# Side-chain replacements in a minibinder against propanediol dehydratase

The target was propanediol dehydratase from Lactobacillaceae.

Target sequence: MEINKPAIFIAKASDSEKFQTALYGIEEEGIPFREINDSDINNLSSMTTVEKAYQAALSSKLGVGLAYDDQYAYLHQKNLPAAEPLFKVSISKQESINHLGTNAARLVKGIPFKDIEEKGE

Starting binder sequence: MTRAEIRRRVERILQRVLGDDRRLRERMANVRRKESKRLLDAPPSEITEFNLREFERMMRRFAEFMRQ

A model of the two together, with the target as the first chain:
Amino acid sequence: MEINKPAIFIAKASDSEKFQTALYGIEEEGIPFREINDSDINNLSSMTTVEKAYQAALSSKLGVGLAYDDQYAYLHQKNLPAAEPLFKVSISKQESINHLGTNAARLVKGIPFKDIEEKGE
Amino acid sequence: MTRAEIRRRVERILQRVLGDDRRLRERMANVRRKESKRLLDAPPSEITEFNLREFERMMRRFAEFMRQ
């Protein structure tokens, strides 16, 4: 497994298909991404979703990680405190989940983020 | 917003968050520069109130972390 290739790393804690629209957002921005698991990061499966996002960011050469479970998706960056992801979005808010993926790419590109709905997380 | 207005908003946020704390400003120089450029180098029409709120939130989170 070539963990050293530049990509946004994505760790799932759920088989929820609601995260798929985030992947479309990343793809539209043209930044590579890769799903990771325990073979990439020891004990990833035993971590909380926020910890998964942080460890994904630390392991990514782009410094950006995403993780999601049945309730939330998180965008994290290697330079933020581990417990404080950049964005937290309810998995049910599909436009915001799409924008979360877009913003992961825009974090890499250094350009303005798309709006994320902040009410009713 | 115009570019001048965005610059003024960014500068006010940085003064509110960092004040005159020289050590903190030095430790935050890179993140401050990078995140300010995200807003100031883009076309002004792409900058929303969301962007400014998130800039302030990010600066406050980094400042709290770096004061330790």

All structures and binding outcomes described here were predicted, and none rests on an experimental measurement.

## Helices 2 and 3 of the binder

The first trial, glutamine in place of Lys34 in binder helix 2, was strongly disfavored by the calculation relative to the starting design. The lysine had only grazed target Gln77, yet the variant could not be placed reliably on the target. So slight a contact did not explain the result.

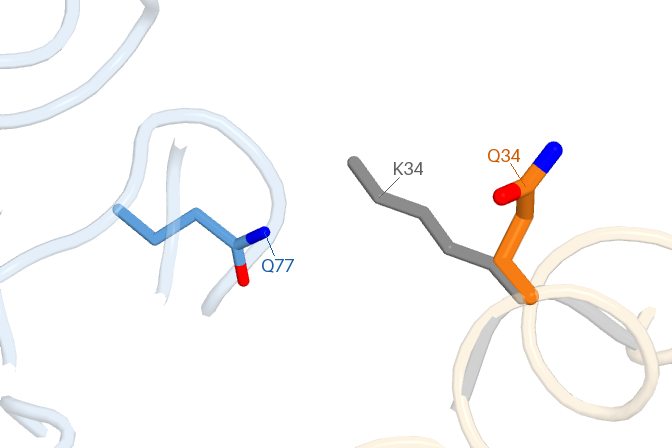
Glutamine in place of Lys34 near target Gln77, overlaid on the earlier pose, with the old side chain gray, the new one orange and target residues blue. Here and below, any dashes link polar atoms that lie close in one sampled model; a bond that most other predictions lack is treated as absent in the text.

Glutamate in place of Arg53, in helix 3, was also strongly disfavored. The arginine had made no consistent target contact, but the variant had no dependable binding mode. Reversing the charge may have introduced repulsion from nearby target Glu118.

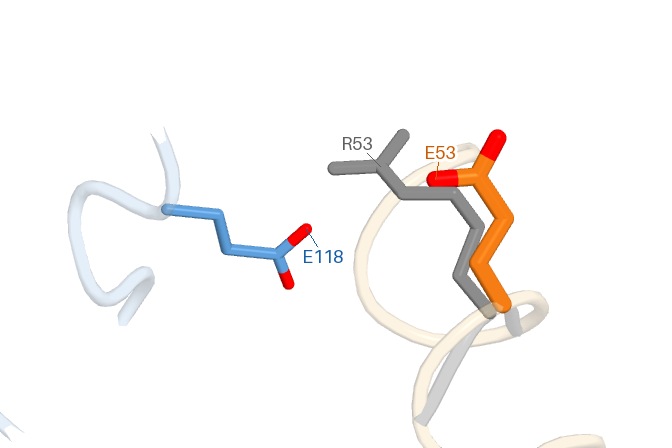
Glutamate in place of Arg53, overlaid on the earlier pose, with target Glu118.

With lysine in place of Phe50, in the same helix, the design was heavily disfavored. The ring had rested against target Phe87, Lys114, Asp115 and Ile116, whereas the lysine variant gave no convincing complex. A flexible, charged side chain was probably a poor match for this partly hydrophobic patch.

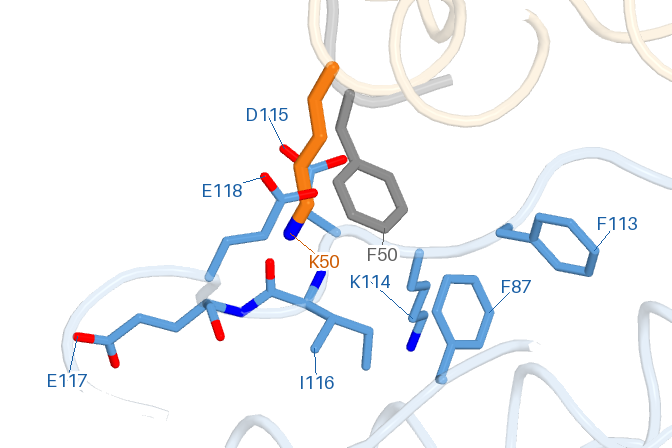
Lysine in place of Phe50, overlaid on the earlier pose, with target Phe87 and Phe113 through Glu118.

Glutamate in place of Phe50 was likewise strongly disfavored, and the binder's placement was again uncertain. Since both charges fared badly, loss of the large nonpolar surface was a likelier cause than the sign of the charge.

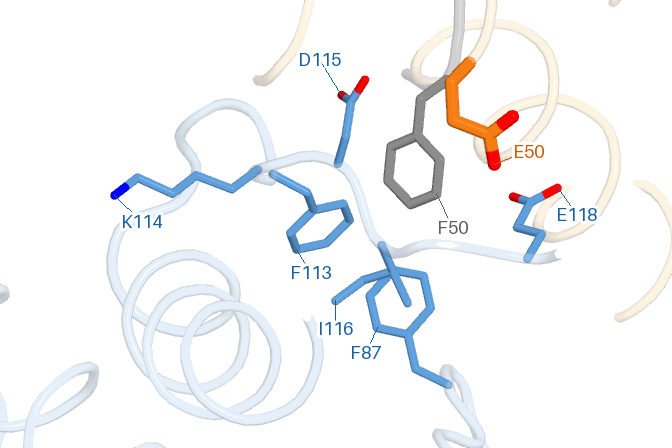
Glutamate in place of Phe50, overlaid on the earlier pose, with target Phe87, Phe113 through Ile116, and Glu118.

The next trial put alanine in place of Arg38, in helix 2, and the calculation disfavored it by a wide margin. Arginine had donated hydrogen bonds to the backbone of target Arg106 and Ile111 while lying against Leu107 and Gly110 through Phe113. Alanine, small and without a side-chain donor, kept only the packing against Gly110 and Ile111. Elsewhere, binder Met58 gained contact with target Phe113, and binder Arg57 lost its hydrogen bond to the backbone of target Leu86.

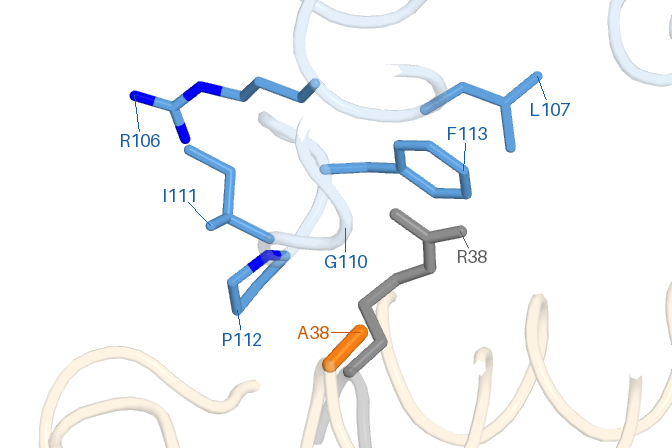
Alanine in place of Arg38, with target Arg106, Leu107 and Gly110 through Phe113.

## The binder loop facing target Pro112 and Asp115

Asparagine in place of Thr48, in the loop between helices 2 and 3, was strongly disfavored. Threonine had formed a hydrogen bond with target Asp115, and the variant yielded no reliable complex. Asparagine can also donate hydrogen bonds, so the position of the threonine hydroxyl, or the residue's effect on loop shape, probably mattered.

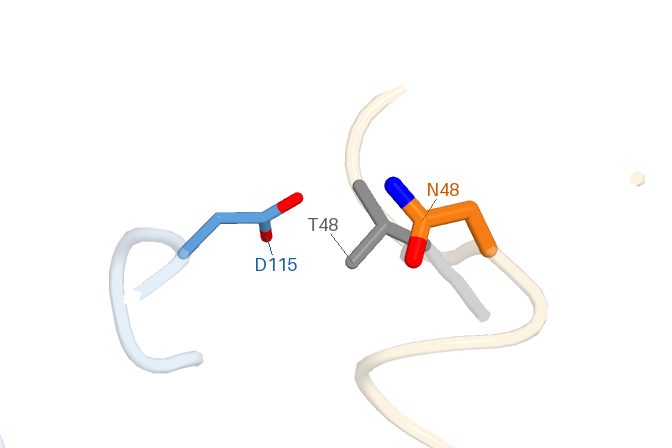
Asparagine in place of Thr48, overlaid on the earlier pose, with target Asp115.

Valine in place of Ile47, in the same loop, was favored by the calculation, and this variant succeeded the starting sequence as the working design. Isoleucine had packed against target Pro112, which the shorter valine only brushed. However, binder Glu46 now met Pro112, and binder Asn51 gained packing against both Pro112 and Phe113. Trimming the side chain may have let its neighbors settle closer to the target.

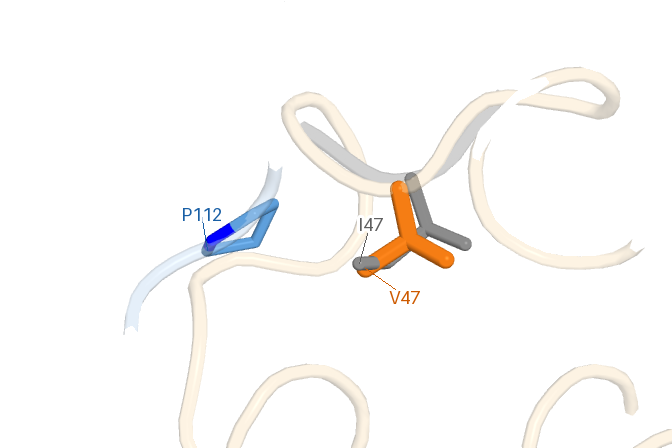
Valine in place of Ile47, with target Pro112.

## The end of helix 3 and the target loop around Pro81

Leucine in place of Phe62, in binder helix 3, was favored and joined Val47 in the working design. Phenylalanine had contacted target Asn79 and Leu80, whereas leucine lay against Leu80 and Pro81. Binder Met58 lost its contact with target Leu86. The smaller aliphatic side chain may have fitted the nonpolar part of this loop better, although the contacts showed no clear net gain.

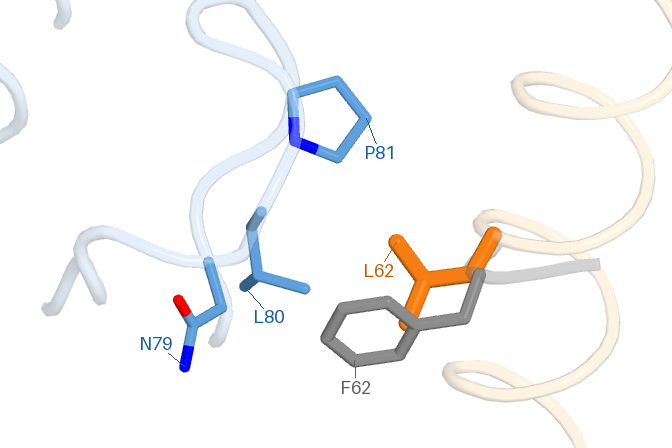
Leucine in place of Phe62, with target Asn79, Leu80 and Pro81.

A trial of arginine in place of Phe65, a turn farther along the helix, was disfavored. Both side chains rested on target Pro81, so no lost contact accounted for the difference. Aromatic rings often stack well on proline, and a flexible, charged side chain may have made a poorer version of that contact.

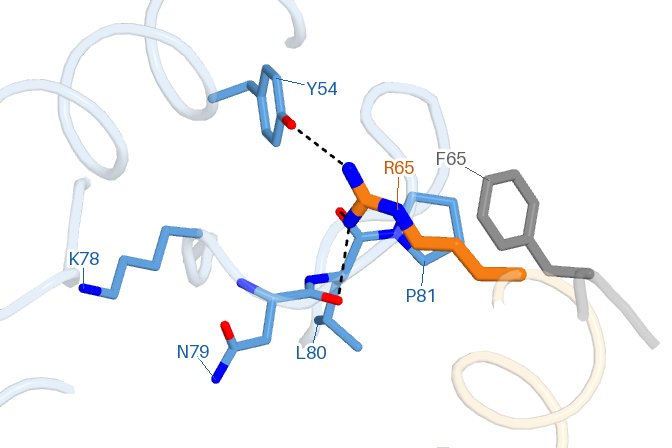
Arginine in place of Phe65, with target Tyr54 and Lys78 through Pro81.

## The target surface around Pro112 and Leu86

Leucine in place of binder Arg38 was strongly disfavored by the calculation, which found no trustworthy arrangement of the complex. Leucine offered nonpolar bulk but neither the reach of arginine nor its hydrogen bonds to the target backbone, suggesting that bulk alone was insufficient.

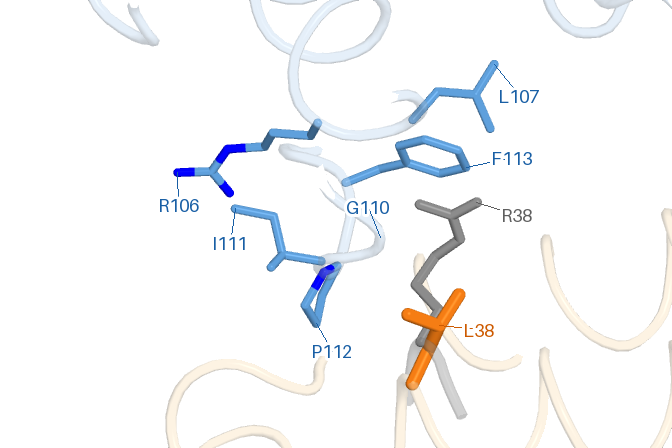
Leucine in place of Arg38, with target Arg106, Leu107 and Gly110 through Phe113.

Isoleucine in place of Val47, which restored the starting loop residue, was disfavored. Direct packing against target Pro112 returned, but binder Glu46 lost its contact with that proline. The preference for valine thus held with Leu62 present, consistent with the fit of the whole loop mattering more than this residue's own contact.

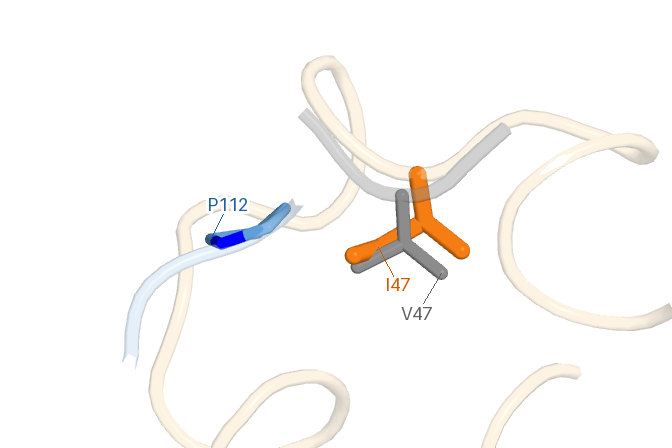
Isoleucine in place of Val47, with target Pro112.

With isoleucine in place of Arg57, in helix 3, the design was strongly disfavored. In the working design the arginine only skimmed target Pro85 and Leu86, and isoleucine made no lasting contact at all. That small change did not explain so large an effect, although removing a positive charge near target Glu118 may have contributed.

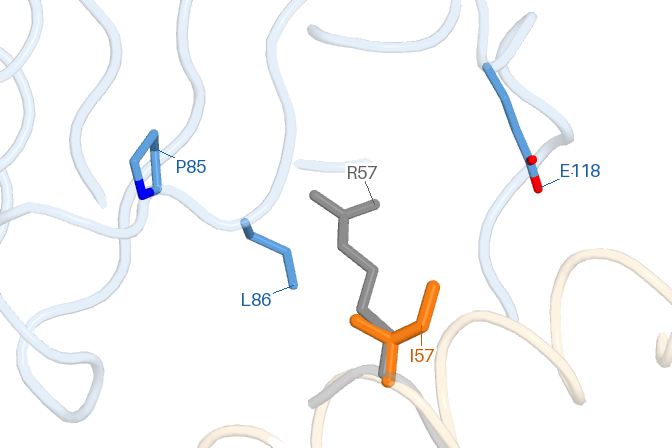
Isoleucine in place of Arg57, with target Pro85, Leu86 and Glu118.

Isoleucine in place of Asn51, early in helix 3, was also heavily disfavored. Asparagine had sat against target Pro112 and formed a hydrogen bond with the backbone of Phe113, while the variant had no well-defined position on the target. A branched, nonpolar side chain could not supply that bond and may have crowded the target loop.

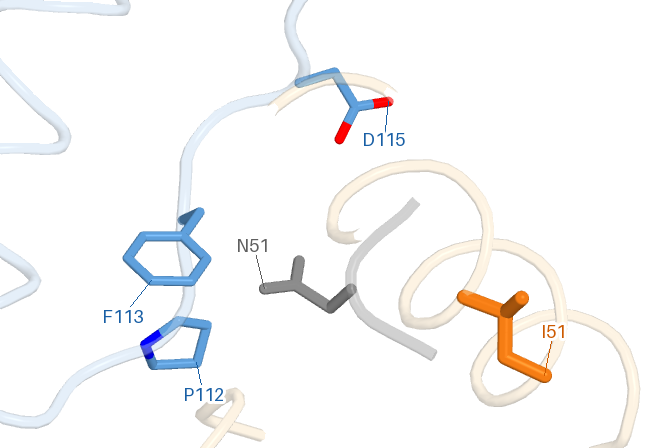
Isoleucine in place of Asn51, overlaid on the earlier pose, with target Pro112, Phe113 and Asp115.

The following trial, glutamine in place of binder Arg38, was disfavored by a large margin. Glutamine kept the hydrogen bond to the backbone of target Ile111 and the packing against Gly110 and Ile111. It lost the bond to Arg106 and the contacts with Leu107, Pro112 and Phe113, and binder Glu46 also parted from Pro112. A shorter, neutral donor apparently covered too little of the site.

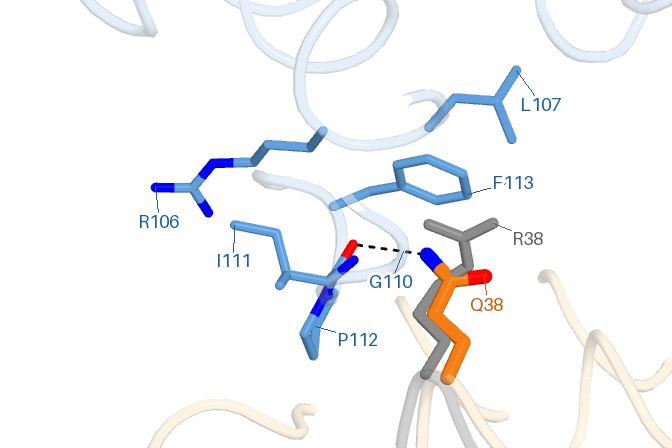
Glutamine in place of Arg38, with target Arg106, Leu107 and Gly110 through Phe113.

Lysine in place of Arg61, in helix 3, was neither clearly favored nor disfavored, and the working design kept arginine. Both residues packed against target Glu84 and formed a salt bridge with it, and lysine also made a hydrogen bond to the backbone of target Pro85. A positive charge on a long side chain appeared to be enough here.

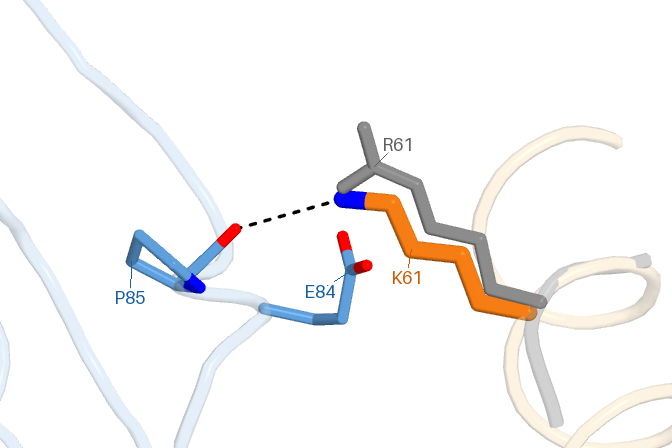
Lysine in place of Arg61, with target Glu84 and Pro85.

Isoleucine in place of Ala42, in the binder loop, was strongly disfavored. Alanine had lain against target Pro112, and no credible complex emerged with the larger residue. There was probably little room for more than a methyl group, although a change in loop shape was also possible.

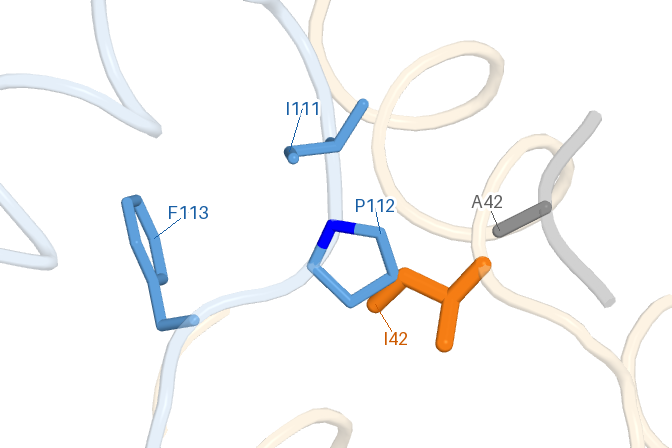
Isoleucine in place of Ala42, overlaid on the earlier pose, with target Ile111, Pro112 and Phe113.

Valine in place of Glu54, in helix 3, was favored by the calculation and entered the working design. Glutamate had touched target Phe87 while holding its negative charge close to target Glu118. Valine removed that pairing of like charges and packed against target Leu86, Phe87 and Phe113. In addition, binder Arg38 gained a hydrogen bond to the backbone of target Leu107, binder Phe50 reached Glu118, and binder Met58 regained Leu86. Both reduced repulsion and better hydrophobic packing plausibly contributed, and the trial did not separate them.

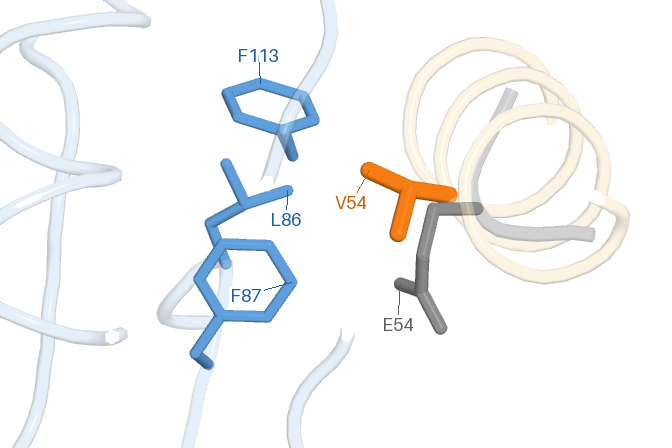
Valine in place of Glu54, with target Leu86, Phe87 and Phe113.

Isoleucine in place of binder Arg38 was disfavored relative to this working design. It packed against target Gly110, Ile111 and Pro112 but lost the backbone hydrogen bonds and the contacts with Leu107 and Phe113. Binder Asn51 also lost its packing against Pro112 and Phe113. The penalty was smaller than for the other replacements of Arg38, but only this variant carried Val54, so isoleucine itself could not be credited with the difference.

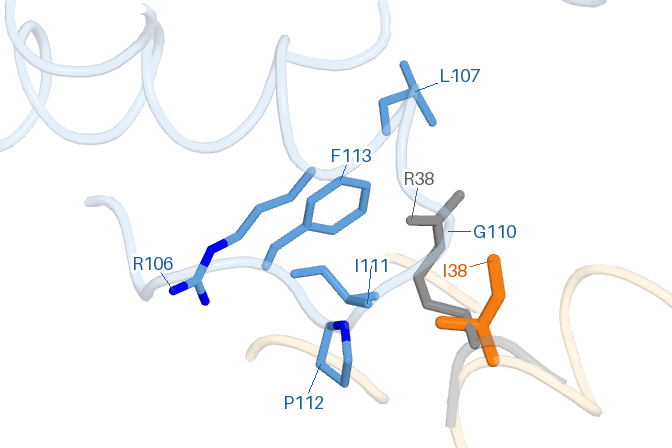
Isoleucine in place of Arg38, with target Arg106, Leu107 and Gly110 through Phe113.

## The interface as a whole

The best design of the series carried valine in place of Ile47, valine in place of Glu54 and leucine in place of Phe62. The calculation strongly favored it over the starting design, and its interface was predicted with confidence.

Final binder sequence: MTRAEIRRRVERILQRVLGDDRRLRERMANVRRKESKRLLDAPPSEVTEFNLRVFERMMRRLAEFMRQ

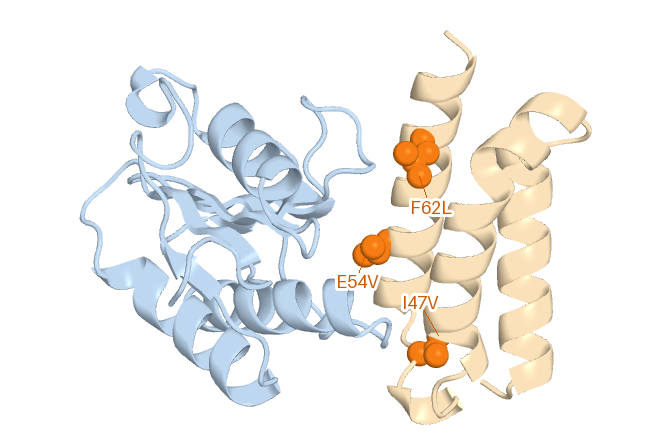
The final complex, with the target pale blue, the binder pale orange and the side chains that differ from the start shown as orange spheres.

Along the target segment from Arg106 to Asp115, the predictions favored a binder with specific hydrogen-bonding side chains. Arginine at binder position 38 combined backbone hydrogen bonds with broad packing and was preferred to alanine, leucine, glutamine and isoleucine. Asparagine at 51 suited the backbone of target Phe113, and threonine at 48 suited target Asp115. Beside target Pro112, the smaller options were preferred: alanine at 42 and valine at 47.

On binder helix 3, the predictions favored a nonpolar face. Phenylalanine at 50 and valine at 54 covered the patch around target Phe87 and Phe113, while leucine at 62 and phenylalanine at 65 met the target loop from Asn79 to Pro81. Binder Met58 belonged to this face but was never varied. Positive residues flanked it: arginine or lysine at 61 for target Glu84, and arginine at 57, which in the final model formed a salt bridge with target Glu118 and a hydrogen bond to the Leu86 backbone.

The predictions argued against charge at binder position 50, glutamate at 54, arginine at 65, extra bulk at 42 or 47, and isoleucine at 51 or 57. They also favored keeping Lys34 and Arg53, a reminder that a residue with little modelled contact is not necessarily free to change.